# Shaping an antibody interface on a carbon storage regulator

The binder, an antibody Fv, covers a surface made mostly of loops on a carbon storage regulator from Thalassoglobus, mixing charged side chains with exposed hydrophobic ones. All structures and binding changes here come from computation, not measurement.

Target: MEEAHISEPPFVFSMLILTRVVGQSMLIEDVHLRLEYADDRSIIFSLEKLSGGRETKVRIQRHQIVDVCYNVKLQLISVEGQSAKLGLEHPPSVSIQRFEDESPQN

Starting binder: VH: DVQLQESGPSLVKPSQTLSLTCSVTGDPSRVGIVSWIRKFPGNRLEYMGYVDRDGDASYNPSLKSRISITRDTSKNQYYLDLNSVTTEDTATYYCANLNLDYWGQGTLVTVSA VL: DIVLTQSPATLSVTPGNSVSLSCRASQSVSYFLHWYQQKSHESPRLLIKFVKELHSGIPSRFSGSGSGTDFTLSINSVETEDFGMYFCQQNRKFPWTFGGGTKLEIK

Predicted starting complex, target first:
Amino acid sequence: MEEAHISEPPFVFSMLILTRVVGQSMLIEDVHLRLEYADDRSIIFSLEKLSGGRETKVRIQRHQIVDVCYNVKLQLISVEGQSAKLGLEHPPSVSIQRFEDESPQN
Amino acid sequence: DVQLQESGPSLVKPSQTLSLTCSVTGDPSRVGIVSWIRKFPGNRLEYMGYVDRDGDASYNPSLKSRISITRDTSKNQYYLDLNSVTTEDTATYYCANLNLDYWGQGTLVTVSA
Amino acid sequence: DIVLTQSPATLSVTPGNSVSLSCRASQSVSYFLHWYQQKSHESPRLLIKFVKELHSGIPSRFSGSGSGTDFTLSINSVETEDFGMYFCQQNRKFPWTFGGGTKLEIK
Repeated sequence: MEEAHISEPPFVFSMLILTRVVGQSMLIEDVHLRLEYADDRSIIFSLEKLSGGRETKVRIQRHQIVDVCYNVKLQLISVEGQSAKLGLEHPPSVSIQRFEDESPQN
Repeated sequence: DVQLQESGPSLVKPSQTLSLTCSVTGDPSRVGIVSWIRKFPGNRLEYMGYVDRDGDASYNPSLKSRISITRDTSKNQYYLDLNSVTTEDTATYYCANLNLDYWGQGTLVTVSA
Repeated sequence: DIVLTQSPATLSVTPGNSVSLSCRASQSVSYFLHWYQQKSHESPRLLIKFVKELHSGIPSRFSGSGSGTDFTLSINSVETEDFGMYFCQQNRKFPWTFGGGTKLEIK
């Protein structure tokens, strides 16, 4: 019996919406992205490969969309205090991992 | 599921180039960045470098002028070249993904006259 | 390069007892510290990432703790399948490095 033909799904980007507080980070594969600054209209984030190299800082305004790396697009949706709501459109195969840099414990 | 497998010679003479291939099968889209790691006799592990999704490589400075990591995305293959080998390059060579959670089985390469 | 020093080099334990393995970094790696197991004739297996995050499929008797320069892998109630080599690994500063390993063996 031939297996049912599972057609390759249409390639679409996945959407991830997440909130970062200034000082928090995410990893897009080998690229470390950290939220450095936020005000009521804009944010600044930094990009640095885990293998080293120059740190790049990028400022974006509310609703602005920028290319980050590996076909990942980042949009500033909104800012509340030091907290930014971010939209990420990314290929499903590109890993995005969150973690908190500001834990003061042990 | 994802599988990585190393292939290449098991014996290389000093001063020659060691060339290995990592073949990625199963679901190769889940492995976009490939690392090379080696384990020396005596259980010392060394991270050699990786090639990223854009084809840009990052190398351990201890190997910098001798190492090349490249890829052929149409074949889902990744290549390690290590030039001017000595007996100190005798090791088991592994390929793995960036996060080091998928590993090949490893291949022992002996450098001997 | 960041040197990771693992101790003890060999740890003998009776199955059922609990153990702790140490990894110390020559400078801070923050929480970019990961643990691997390697049994004879096998490839390394990821146990714990980012100090304390248990990798998928790893038994809950494994746990990790620490920060900065001092890290611990704990195995609660060692089972016979746990014997082998254990390595810590950092990816905070390139080149990424491994510890020298701890051999866990039956007492």

Numbering is sequential along each chain. The heavy chain starts out against target E29, D30, K49, S51 and Y70, while the light chain meets target L27, L50, S51 and F99 to D101. Each variant is built from and compared with the incumbent, the best design so far.

## Around target L50, S51 and the acidic pair

Problem: If we swap in light-chain F94M, does the binder hold the target any differently?

Solution: Yes, it is predicted to hold better, and the variant becomes the incumbent. Methionine packs on target S51 as phenylalanine does. Its flexibility may let the neighbors settle: light-chain W96 also reaches target S51, light-chain E53 hydrogen-bonds to target Q97, and heavy-chain D52 packs on target Y70.

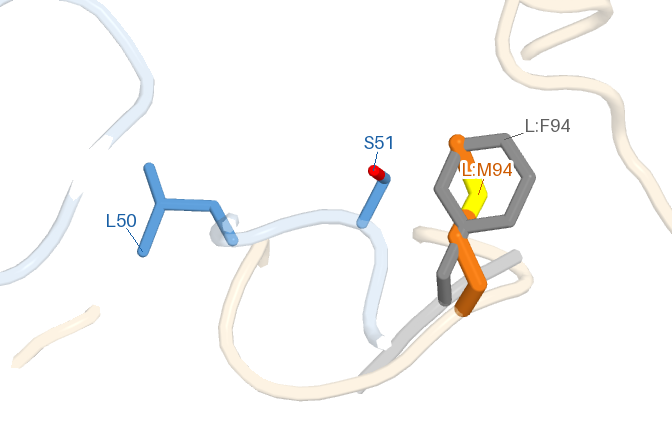
Light-chain F94M beside target L50 and S51, with the old side chain gray, the new one orange and target residues blue. The close-ups each come from a single predicted structure, whose polar contacts are dashed; the text follows the consensus of the predictions, so the two can differ.

Problem: Can heavy-chain N99T with light-chain M94F be regarded as beneficial for engaging the target?

Solution: No, the pair is predicted to be detrimental. Neither residue at heavy-chain 99 makes a steady contact. Light-chain 94 still meets target S51, but the new light-chain contacts with target S51 and Q97 disappear, as does light-chain F32 packing on target L50.

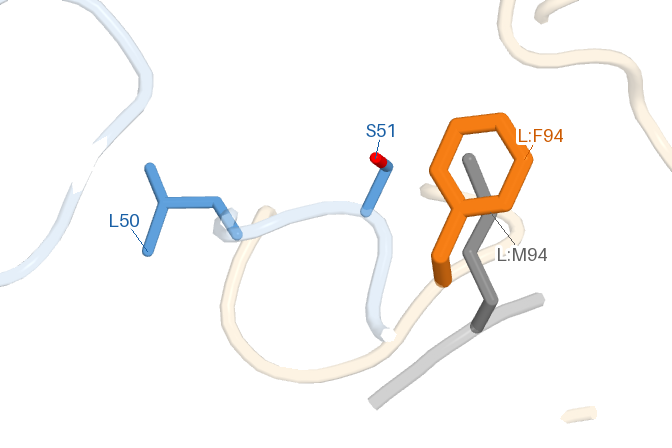
Light-chain M94F beside target L50 and S51.

Problem: Is the variant with heavy-chain L98M and light-chain M94F a weaker or stronger partner?

Solution: Much weaker, by prediction. Heavy-chain L98 lies against target E29 and D30, whereas methionine here reaches only D30. Light-chain 94 keeps target S51, but heavy-chain D52 loses target Y70 and light-chain F50 loses target F99. The loosening cannot be assigned to one change.

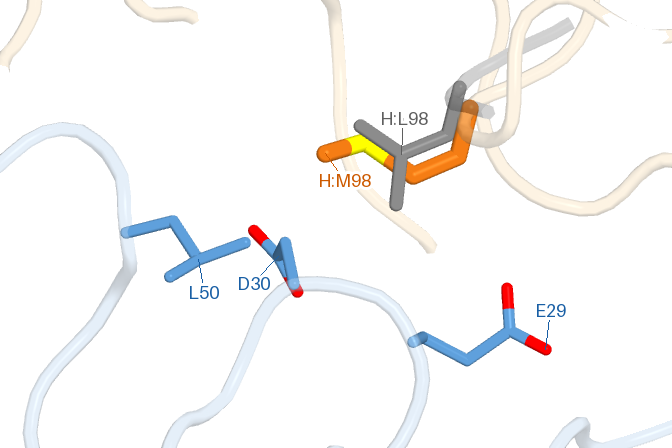
Heavy-chain L98M beside target E29, D30 and L50.

## Target Y70 and the loop at S51

Problem: True or false: heavy-chain R53L/L98M with light-chain F32L/W96F binds less tightly than the incumbent.

Solution: False; it is predicted to bind more tightly, and all four changes carry forward. Heavy-chain L53 gives up arginine's salt bridge to target E29 and keeps only the packing on target Y70. Heavy-chain M98 covers target E29 and D30, light-chain L32 meets target L27 and F99, and light-chain F96 retains target L50.

Heavy-chain S29 and G32 gain backbone hydrogen bonds with target S93, and heavy-chain N99 bonds to target S95. Smaller side chains may allow this closer fit.

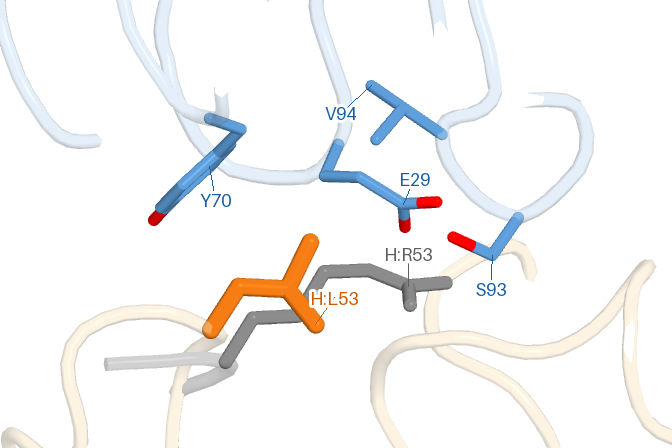
Heavy-chain R53L beside target E29, Y70, S93 and V94.

Problem: True or false: heavy-chain R30N/L53G with light-chain M94W/F96W would favor binding.

Solution: False; it is predicted to disfavor binding strongly, and no reliable bound arrangement emerges. Heavy-chain R30 only grazes the target. Glycine removes the side chain resting on target Y70, and two tryptophans may crowd target L50 and S51, though neither cause is isolated.

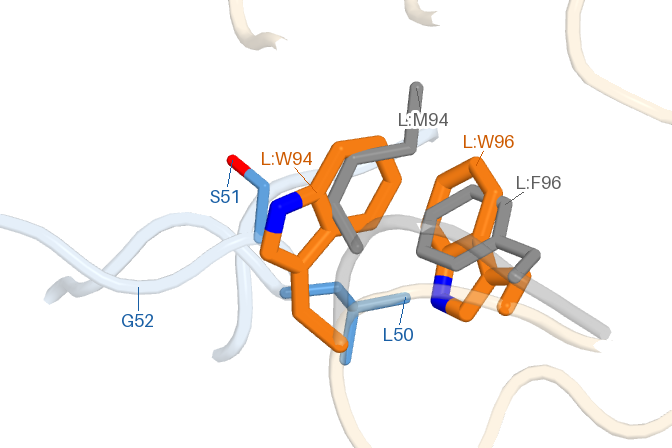
Light-chain M94W/F96W beside target L50, S51 and G52.

Problem: Does heavy-chain S58P with light-chain M94F strengthen or weaken the complex?

Solution: It strengthens the modelled complex, and this variant becomes the incumbent. Proline replaces a hydrogen bond to target S51 with packing. Light-chain 94 keeps its S51 contact and its backbone bond to target L50. Heavy-chain D54 and D56 gain salt bridges to target K49, perhaps because proline stiffens their loop. The preferred residue at light-chain 94 seems to depend on its surroundings.

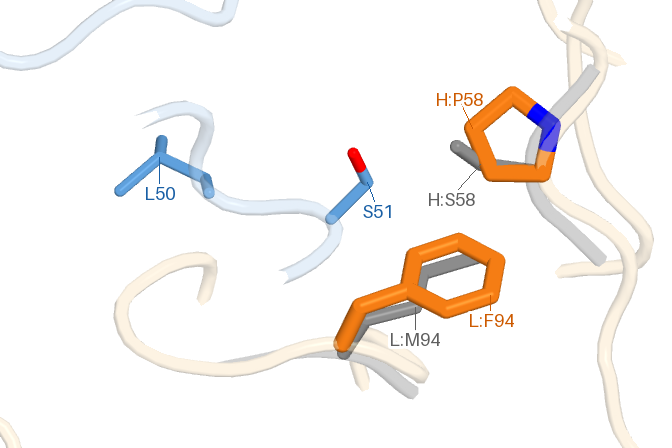
Light-chain M94F and heavy-chain S58P beside target L50 and S51.

## The patches at target K49 and F99

Problem: If we swap in heavy-chain I33R/Y50S/D56Y and light-chain F50A, does the hold differ?

Solution: Yes, the predicted hold is far poorer, with no dependable placement on the target. The replaced heavy-chain residues pack on target E29, hydrogen-bond to D30 and pair with K49, respectively. Light-chain F50 spans target L27, Q97 and F99, which alanine is probably too small to do.

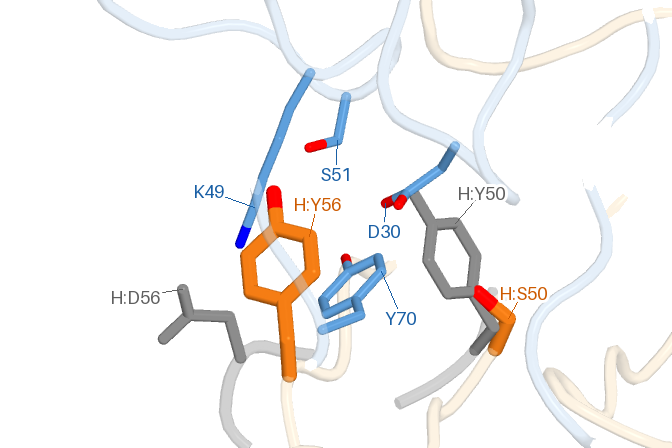
Heavy-chain D56Y/Y50S laid onto the earlier pose, beside target D30, K49, S51 and Y70.

Problem: Can light-chain Y31Q/F96A be regarded as beneficial?

Solution: No, it is predicted to be highly detrimental. Glutamine hydrogen-bonds to target E102 but abandons tyrosine's packing on target F99 and D101. Alanine loses target L50, and two salt bridges to target K49 also go. One polar contact apparently cannot replace that much.

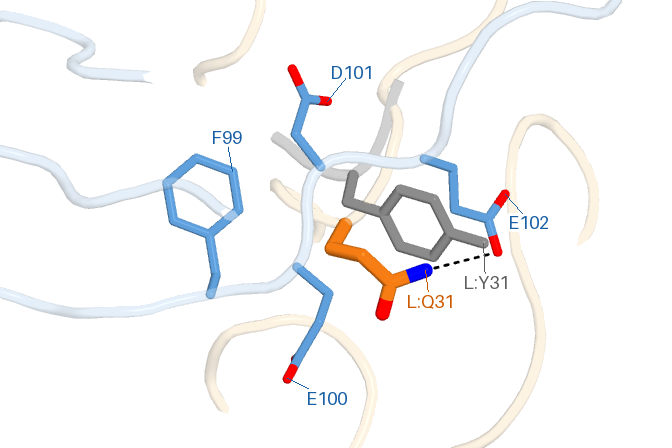
Light-chain Y31Q beside target F99, E100, D101 and E102.

Problem: Is heavy-chain S29W/Y50S/D54Y with light-chain L32I a weaker or stronger partner?

Solution: Far weaker, the prediction suggests, and the binder docks differently. Heavy-chain 29 moves from target S93 to I65, heavy-chain 54 from target K49 and Y70 to H63, and light-chain 32 from target F99 to Y37 and I44. Serine loses tyrosine's grip on target D30. The new hydrophobic contacts evidently do not compensate.

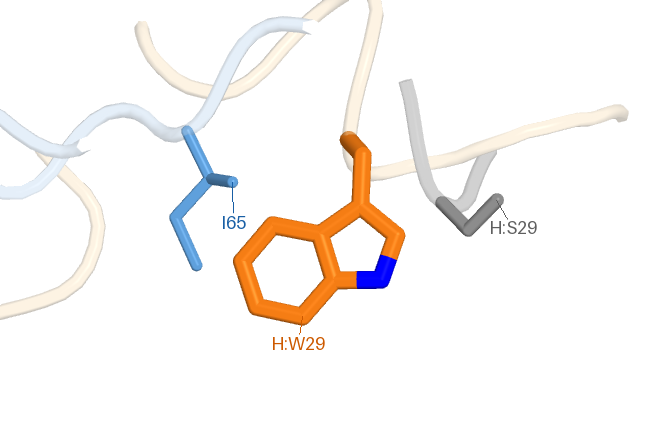
Heavy-chain S29W beside target I65, with the old binder laid onto the new pose.

Problem: True or false: heavy-chain D52E with light-chain Y31H/F50V/F96Y binds less tightly than the incumbent.

Solution: True; predicted binding is far weaker, and the model cannot settle on a pose. The changes lengthen an acid paired with target K49, shrink two rings lying on target F99, and add a hydroxyl near target L50. Any of these could contribute.

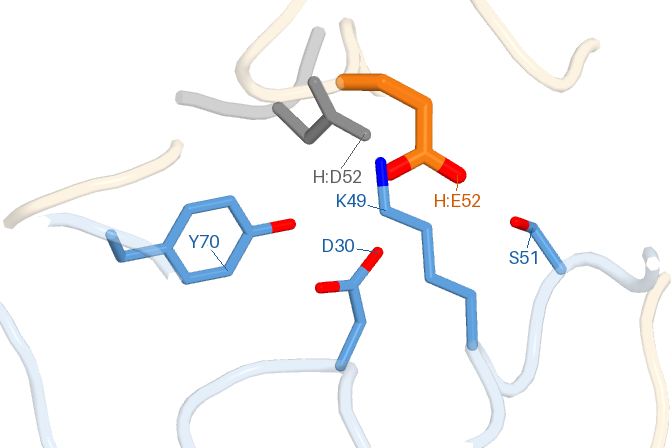
Heavy-chain D52E laid onto the earlier pose, beside target D30, K49, S51 and Y70.

## Target S93 and the edges of the central site

Problem: True or false: heavy-chain R30S/L53F with light-chain L32F/F94Y would favor binding.

Solution: False; it is expected to disfavor binding sharply. Heavy-chain F53 adds target E29 and V94, and light-chain F32 adds target L27 and H32. Light-chain Y94 keeps the old contacts, while heavy-chain S30 has no lasting ones. However, heavy-chain G32 loses its bond to target S93, and heavy-chain D54 its bridge to target K49. The extra bulk may displace them.

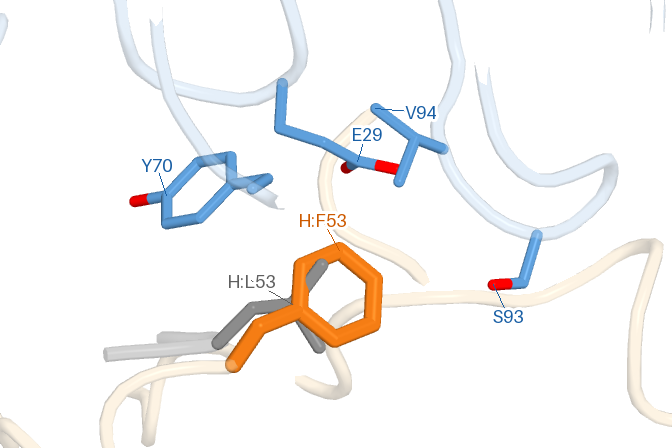
Heavy-chain L53F beside target E29, Y70, S93 and V94.

Problem: Does heavy-chain D52E alone strengthen or weaken the complex?

Solution: It greatly weakens the modelled complex. Aspartate pairs with target K49 despite the like charge of nearby target D30, but glutamate finds no stable partner. Heavy-chain D56 also loses target K49, and heavy-chain D54 loses target Y70. Since the charge is unchanged, side-chain length probably matters.

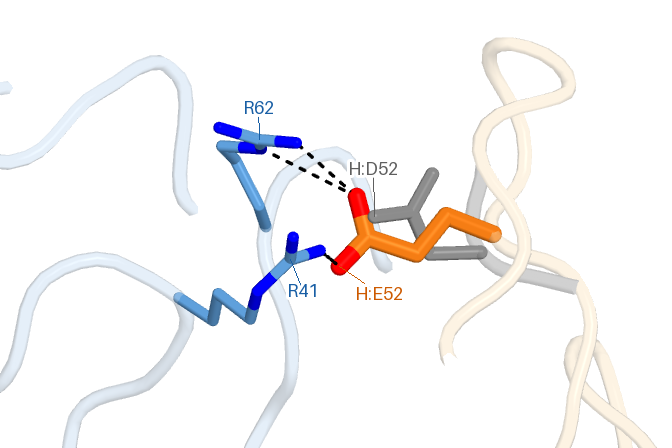
Heavy-chain D52E with target R41 and R62, the old binder laid onto the new pose.

Problem: If we swap in light-chain K93Y, does the hold differ?

Solution: Not really; the prediction is about the same, and the incumbent stays. Both side chains merely brush target L50. Light-chain F94 loses its backbone bond to that residue at little apparent cost.

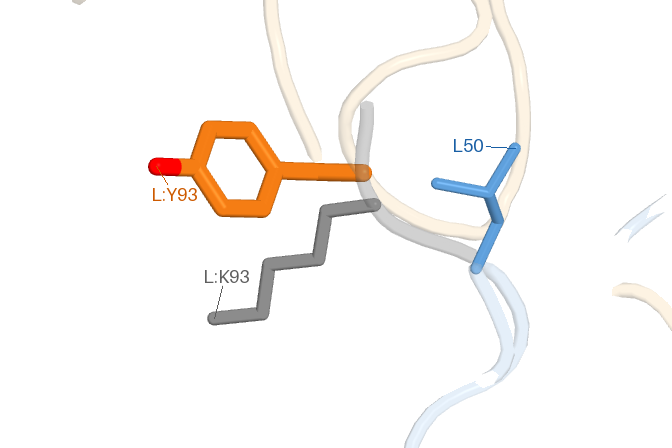
Light-chain K93Y beside target L50.

Problem: Can heavy-chain G32D/L53W be regarded as beneficial?

Solution: No, it is predicted to be very detrimental. Aspartate still hydrogen-bonds to target S93, but the backbone pairing goes. Tryptophan spreads from target Y70 onto P91 and V94, while heavy-chain D54 and D56 release target K49. Again, bulk may push the loops out of place.

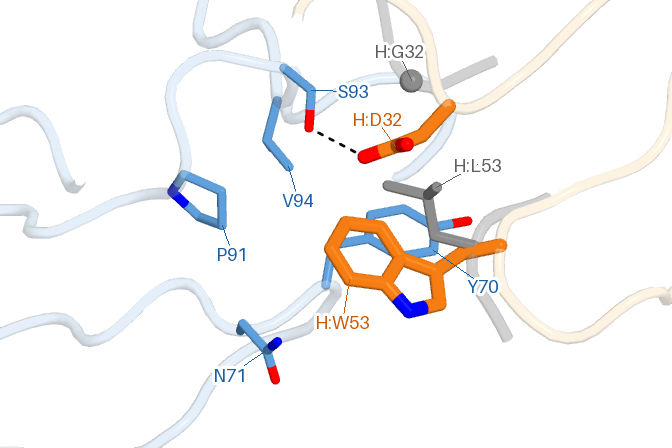
Heavy-chain L53W/G32D beside target Y70, P91, S93 and V94.

Problem: Is heavy-chain I33S/P58T/M98R with light-chain K52Y a weaker or stronger partner?

Solution: Much weaker, as computed. Arginine gains a salt bridge to target E29, but serine nearly loses isoleucine's contact there. Threonine still packs on target S51, and tyrosine drops a faint contact with target E100. Two bridges to target K49 and a backbone bond to target S93 vanish, probably outweighing the new charge pair.

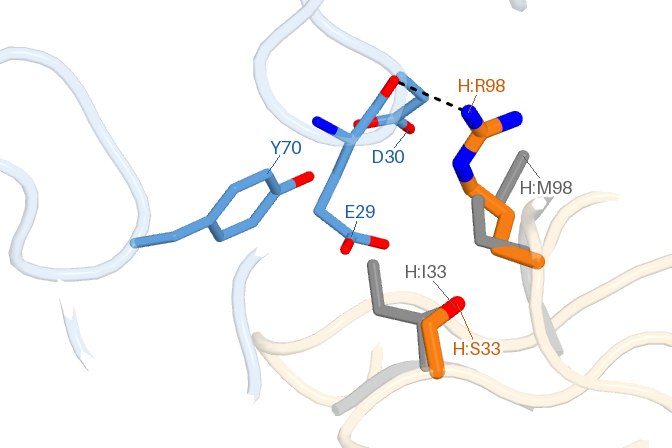
Heavy-chain M98R/I33S beside target E29, D30 and Y70.

## What this surface wants

The best design carries heavy-chain R53L/S58P/L98M and light-chain F32L/W96F. Its interface is confidently modelled, and it is predicted to bind far better than the start.

Final binder: VH: DVQLQESGPSLVKPSQTLSLTCSVTGDPSRVGIVSWIRKFPGNRLEYMGYVDLDGDAPYNPSLKSRISITRDTSKNQYYLDLNSVTTEDTATYYCANMNLDYWGQGTLVTVSA VL: DIVLTQSPATLSVTPGNSVSLSCRASQSVSYLLHWYQQKSHESPRLLIKFVKELHSGIPSRFSGSGSGTDFTLSINSVETEDFGMYFCQQNRKFPFTFGGGTKLEIK

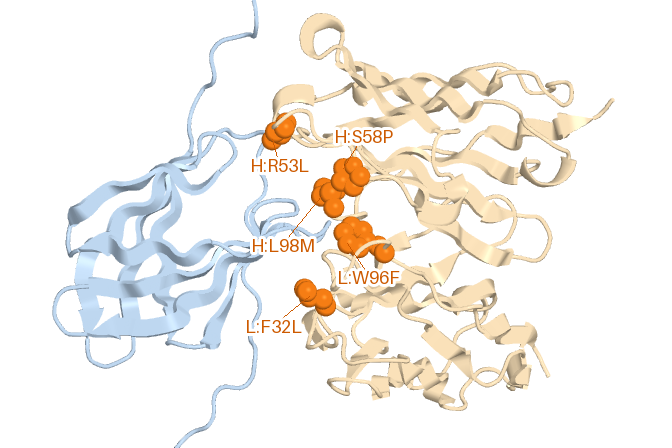
The final complex, with the target pale blue, the binder pale orange and side chains that differ from the start as orange spheres.

The predictions favor aspartates at heavy-chain 52, 54 and 56 around target K49, with proline at heavy-chain 58 against target S51. They favor small residues at heavy-chain 29 and 32, whose backbones pair with target S93, and a modest hydrophobic side chain at heavy-chain 53 on target Y70. Uncharged heavy-chain I33, Y50 and M98 cover target E29 and D30, while heavy-chain N99 hydrogen-bonds to target S95 and Q97.

The favored light chain supplies hydrophobic cover: Y31, L32 and F50 on target F99, F94 on target S51, and F96 on target L50.

The predictions argue against glutamate at heavy-chain 52. Less certainly, because the changes come in groups, they argue against large rings at heavy-chain 53, shrinking the aromatic contacts, and adding contacts at the expense of the salt bridges to target K49.